Q: The target is the bacterial non-specific lipid-transfer protein.

Target sequence: MRVLASVLQTGSDRPADALERHLVRLGAANAYEQAGVGPEDISVAEVHDATAIGEIIQSEVLGLCPAGEGGPMAERGETRIGGRIPINPSGGLESKGHPIGATGLGQIFELVAQLRGEAGARQVEGARIAIAENGGGLRGVEEAVACITLLGR

Starting minibinder sequence: SKRRILREQRRLHREFKREVRYWKKNLSKTPEKDIQREMQRFFTRQFQLLAEFKKDPDDGDVTDEDLEELLEMMDSIMDDAAELAILANQ

A: All structures and outcomes here are computed predictions, not measurements, so real binding may differ.

Q: Is A82L+A85Y predicted to make this minibinder a weaker binder of the target?

A: Yes, weaker, so the start remains the running best. Both edits replace alanines on binder helix 3 with much bulkier side chains. Neither design can be placed reliably on the target, so no contact explains the loss.

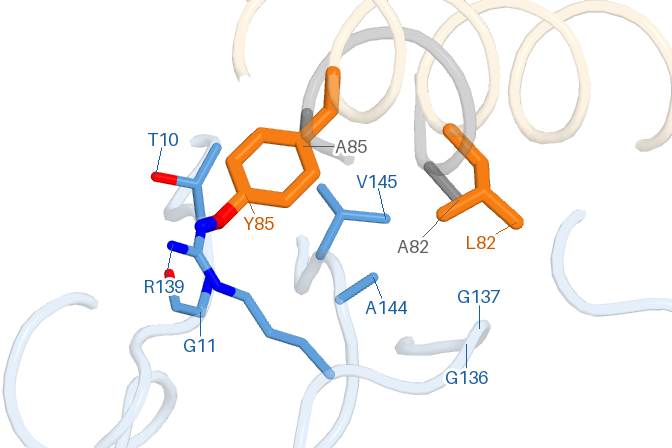
A82L+A85Y is shown with old side chains in gray, new ones in orange, and target residues including T10, G136 and A144 in blue. Only one of the repeated predictions is pictured each time, with dashes for its possible hydrogen bonds; a bond that most other predictions lack is treated as absent in the text.

Q: Does M74A+D75V improve the modelled complementarity at the interface?

A: No, predicted binding worsens. Binder helix 3 gives up a long nonpolar side chain and trades an acid for valine, but its position on the target stays uncertain.

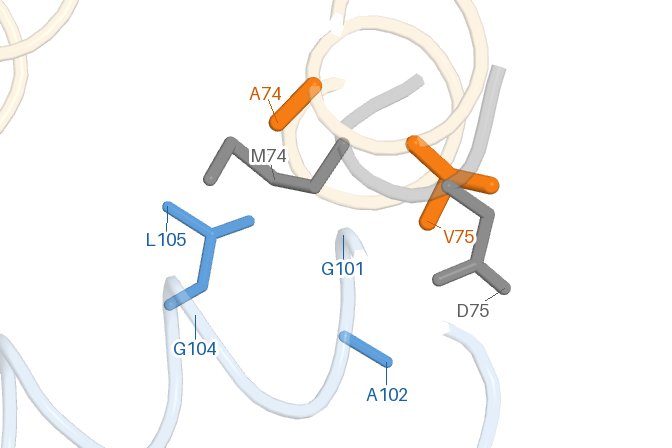
M74A+D75V is shown with target G101, A102, G104 and L105.

Q: Quick sanity check on M39R: predicted gain, loss, or wash?

A: Loss. A methionine on binder helix 2 becomes a positively charged arginine, and there are no dependable contacts to compare.

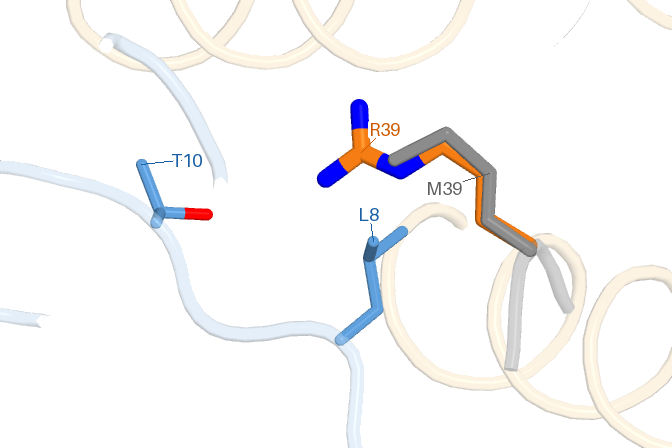
M39R appears with target L8 and T10.

Q: What is the expected impact of L50Q+N89E on binding strength?

A: It decreases. Binder helix 2 swaps a leucine for a polar amide, and helix 3 gains an acid. With the binding mode unresolved, the cause is unclear.

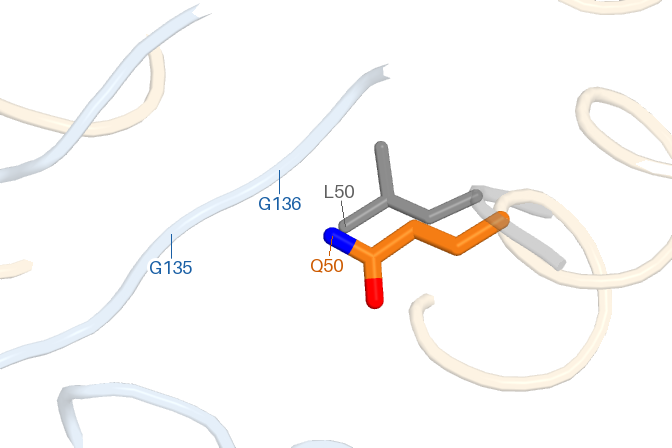
L50Q is shown with target G135 and G136, with the old binder overlaid on the new pose.

Q: Does M78N make for a weaker binder in the prediction?

A: Yes, weaker. The side chain on binder helix 3 becomes shorter and polar, but neither version docks convincingly enough to show what that changes.

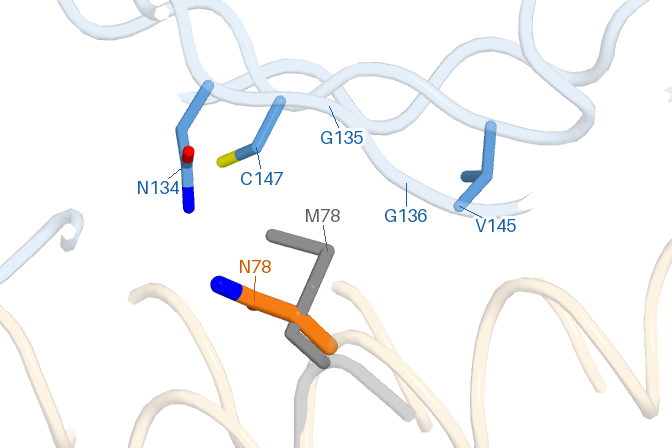
M78N is shown with target residues including N134, G135 and C147.

Q: Does L70A+D75G improve the fit to the target?

A: No, computed binding worsens. Both edits trim side chains on binder helix 3. Glycine tends to destabilize helices, which might contribute, though there are no trustworthy contacts to go on.

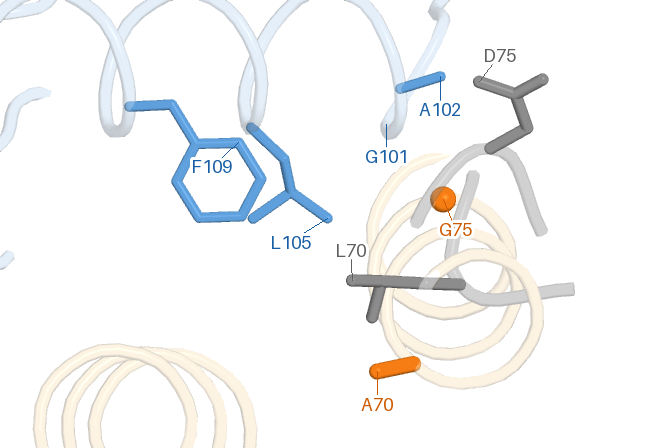
L70A+D75G appears with target G101, A102, L105 and F109.

Q: And L50I+A51K: gain, loss, or wash?

A: A predicted loss. Binder helix 2 takes on a differently branched side chain and a positive charge beside it. How it meets the target is still too uncertain to give a reason.

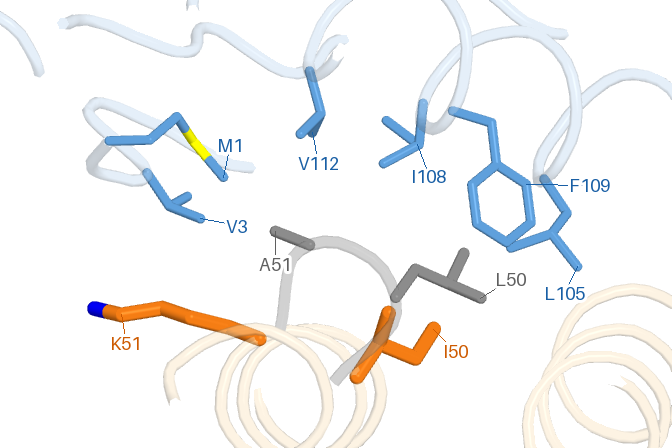
L50I+A51K is shown with target residues including L105, I108 and V112.

Q: Identify the impact of F43G+K54T on predicted binding strength.

A: It decreases, leaving the start as the running best. Binder helix 2 loses an aromatic ring and a lysine. Both replacements are poorer helix formers, but no reliable placement shows whether that is the trouble.

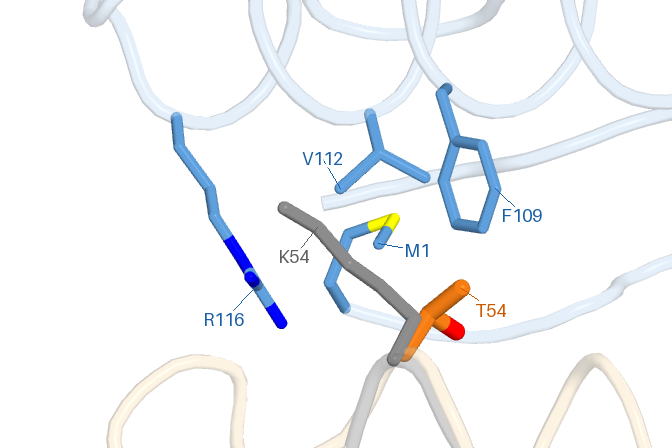
K54T is shown with target M1, F109, V112 and R116, with the old binder overlaid on the new pose.

Q: Is L71E expected to make this a weaker binder?

A: No, a far stronger one, and it becomes the running best. With leucine at this helix 3 position, the binder has no clear place on the target. With glutamate it does, and binder E71 rests against target L105. Glutamate's carbon stem can cover a nonpolar neighbour while its charged tip stays in water, which may suit the rim of an interface. That contact alone hardly explains so large a gain.

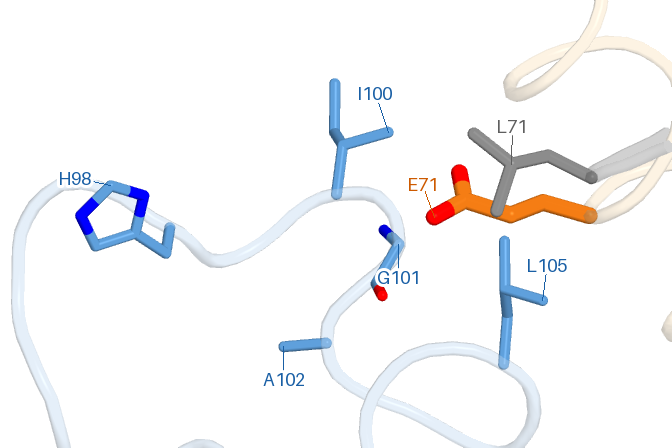
L71E is shown with target residues including H98, I100 and L105.

Q: Does K54I+K55N improve complementarity at the interface?

A: Yes, predicted binding improves, and both helix 2 edits join the running best. Binder K54 lies against target F109 and V112. Isoleucine keeps those contacts, reaches target M1, and makes a backbone hydrogen bond to target R116. Binder K55 only grazes that arginine, whereas N55 hydrogen-bonds to it and to the backbone of target M1.

Elsewhere, binder L67 gains packing with target I100 and F109, and binder E71 a hydrogen bond to target T103. Binder Q36, T44 and Q48 lose contacts with target L8, S6 and V3, respectively. A nonpolar residue plausibly suits this greasy patch, and a neutral amide may suit the arginine better than lysine does, but the trial cannot separate the edits.

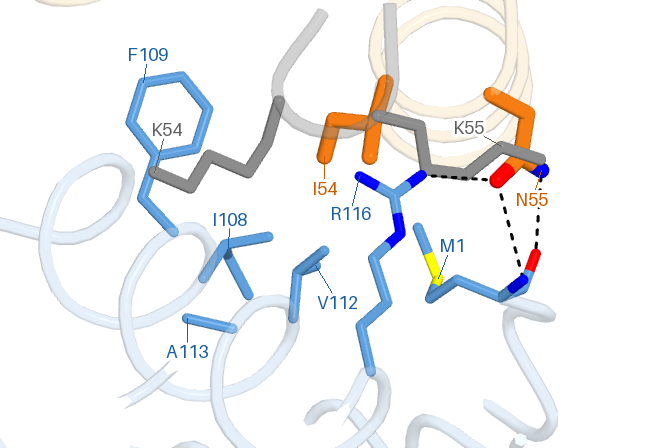
K54I+K55N is shown with target residues including M1, F109, V112 and R116.

Q: Quick check on D64E: gain, loss, or wash?

A: About a wash in the prediction, so the running best keeps D64. This helix 3 aspartate just brushes target H98, and the longer glutamate finds no lasting partner. Binder L67 and E71 also stop packing against target I100 and T103, respectively, which suggests these contacts matter little.

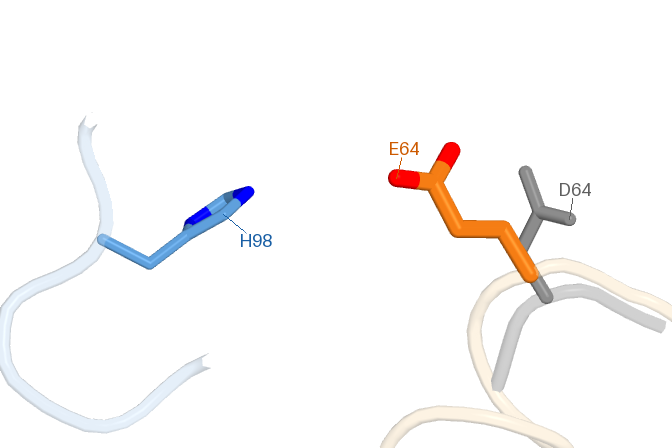
D64E appears with target H98.

Q: What does F47M+L67V do to computed binding strength?

A: It increases, and both edits are carried forward. On binder helix 2, F47 touches target V3, S6, I108, C147 and T149, of which methionine keeps only S6 and I108. On binder helix 3, L67 touches target H98, I100 and F109, of which valine keeps only F109.

Meanwhile, binder F43 gains packing with target S6 and V7, and binder T44 hydrogen-bonds to target S6. The smaller side chains may let helix 2 settle closer to that strand, though neither edit can be credited alone.

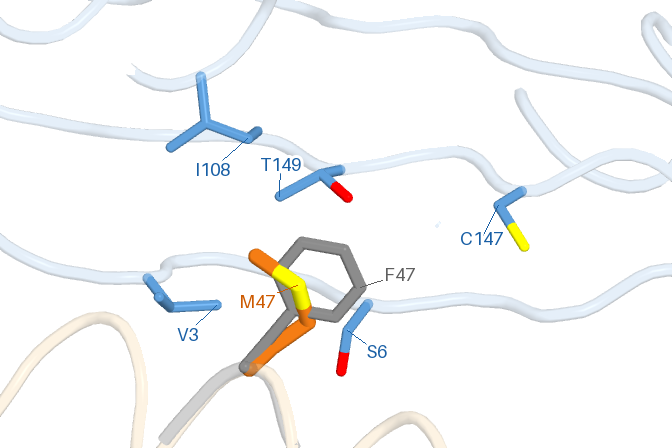
F47M is shown with target V3, S6, I108, C147 and T149.

Q: Does F43Y make the binder weaker?

A: No, predicted binding is essentially unchanged, and the edit is not kept. Either ring on binder helix 2 sits against target S6, V7, L8 and C147. Tyrosine adds a hydrogen bond to target T149, which perhaps only repays the cost of taking its hydroxyl out of water.

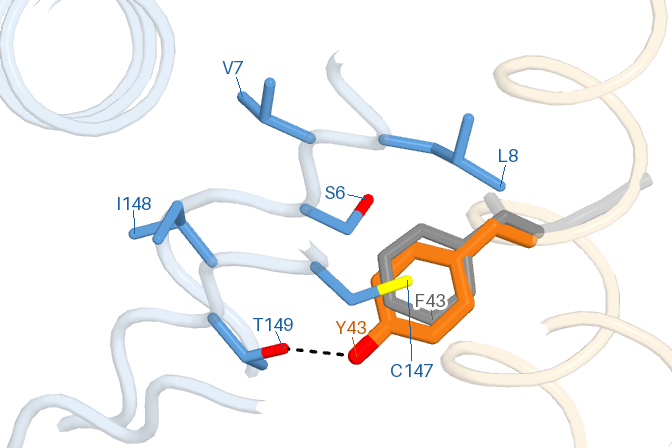
F43Y is shown with target residues including S6, L8, C147 and T149.

Q: Does D75A give a better fit at the interface?

A: No, modelled binding stays about the same, so the running best retains D75. The aspartate on binder helix 3 skims target T103 and G104, while alanine rests against target G101. The edit seems to exchange one minor contact for another.

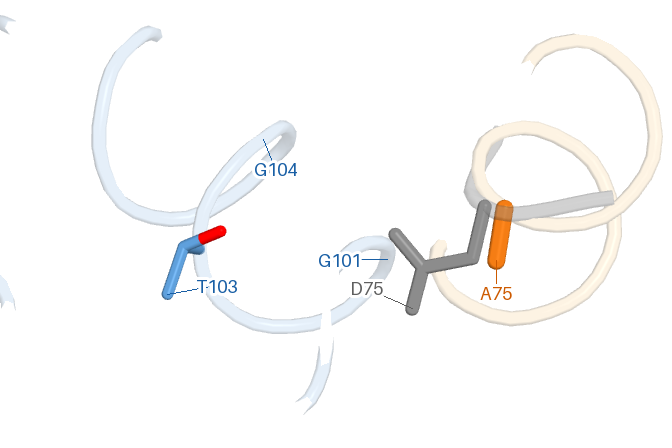
D75A appears with target G101, T103 and G104.

Q: Is I77F a gain, a loss, or a wash?

A: A predicted gain, and it enters the running best. Binder I77, on helix 3, has no consistent contact with the target, but phenylalanine reaches target L8. Binder A82 also comes against target G136, while the hydrogen bond from binder T44 to target S6 disappears. The larger ring probably extends the nonpolar cover that binder M39 and F43 already give target L8.

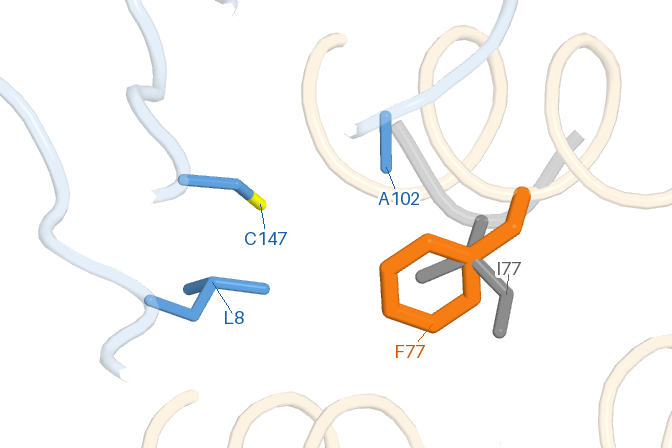
I77F is shown with target L8, A102 and C147.

Q: Identify the impact of M39V+N89G on expected binding strength.

A: It is largely unaffected, and neither edit is kept. On binder helix 2, valine touches target L8 as methionine does. On binder helix 3, N89 packs against and hydrogen-bonds to target R139, which glycine scarcely reaches. Binder Q36 also loses its hold on target T10, and binder A82 its contact with target G136. These contacts appear dispensable in this setting.

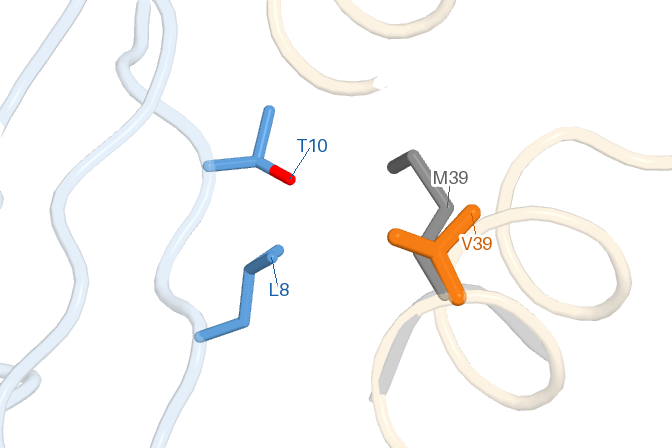
M39V appears with target L8 and T10.

Q: Is M47Y predicted to make this a weaker binder?

A: Yes, far weaker, so the running best keeps M47. Methionine on binder helix 2 touches target S6 and I108, while tyrosine leaves S6, keeps I108 and adds target C147 and T149. Binder F43 comes off target S6 and V7, and binder Q36 loses its hydrogen bond to target T10. New packing by binder T44, I54 and N55 does not compensate. The rigid ring may keep helix 2 from seating against the strand, which fits binder F43 lacking the same contacts when position 47 is phenylalanine.

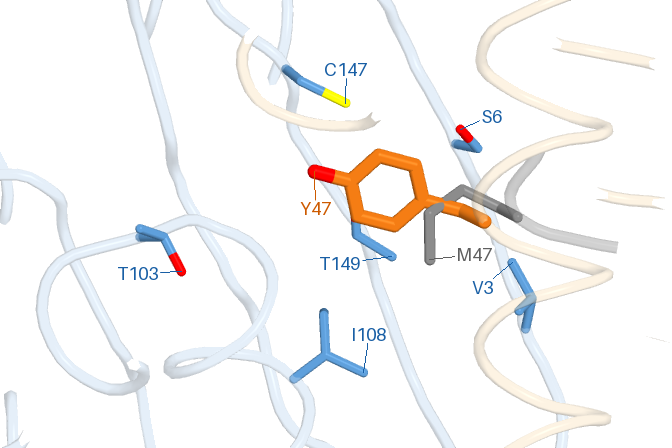
M47Y is shown with target residues including S6, I108, C147 and T149.

Q: Which design comes out best overall?

A: The one carrying F47M+K54I+K55N+L67V+L71E+I77F. It is predicted to bind far better than the start, with a confidently modelled interface.

Its sequence: SKRRILREQRRLHREFKREVRYWKKNLSKTPEKDIQREMQRFFTRQMQLLAEFINDPDDGDVTDEDVEELEEMMDSFMDDAAELAILANQ

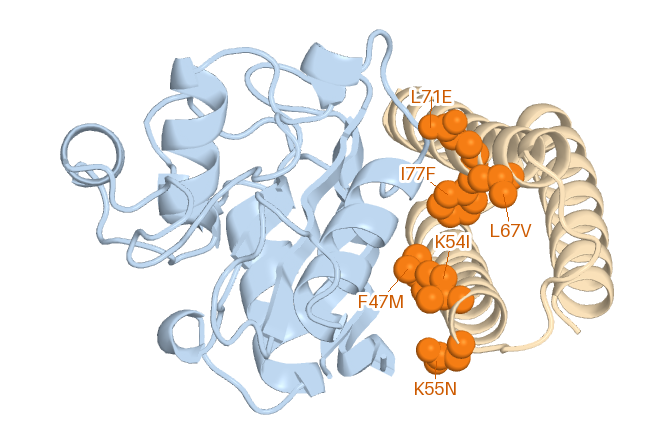
The whole final complex shows the target in pale blue and the binder in pale orange, with side chains that differ from the start as orange spheres.

Q: What does this target want from a binder?

A: The predictions favor a mostly nonpolar face across binder helices 2 and 3. Binder M39, F43 and F77 cover target L8, with aromatic rings suiting positions 43 and 77. Binder L50, L70 and M74 gather around target L105, and binder M78 lies against target N134, G135 and C147. A flexible methionine at binder position 47 meets target S6 and I108, while the branched binder residues I54 and V67 meet target F109.

Among polar residues, they favor glutamate over leucine at binder position 71, and a neutral amide at 55 facing target R116. The support for binder I54, N55 and V67 comes only from paired edits.

They disfavor tyrosine at binder position 47 and asparagine at 78, and variants that strip large nonpolar side chains from this face generally fare worse. An added contact does not ensure a predicted gain, as F43Y shows. What seems to count is covering the target's nonpolar patches with side chains that leave their neighbours room to pack.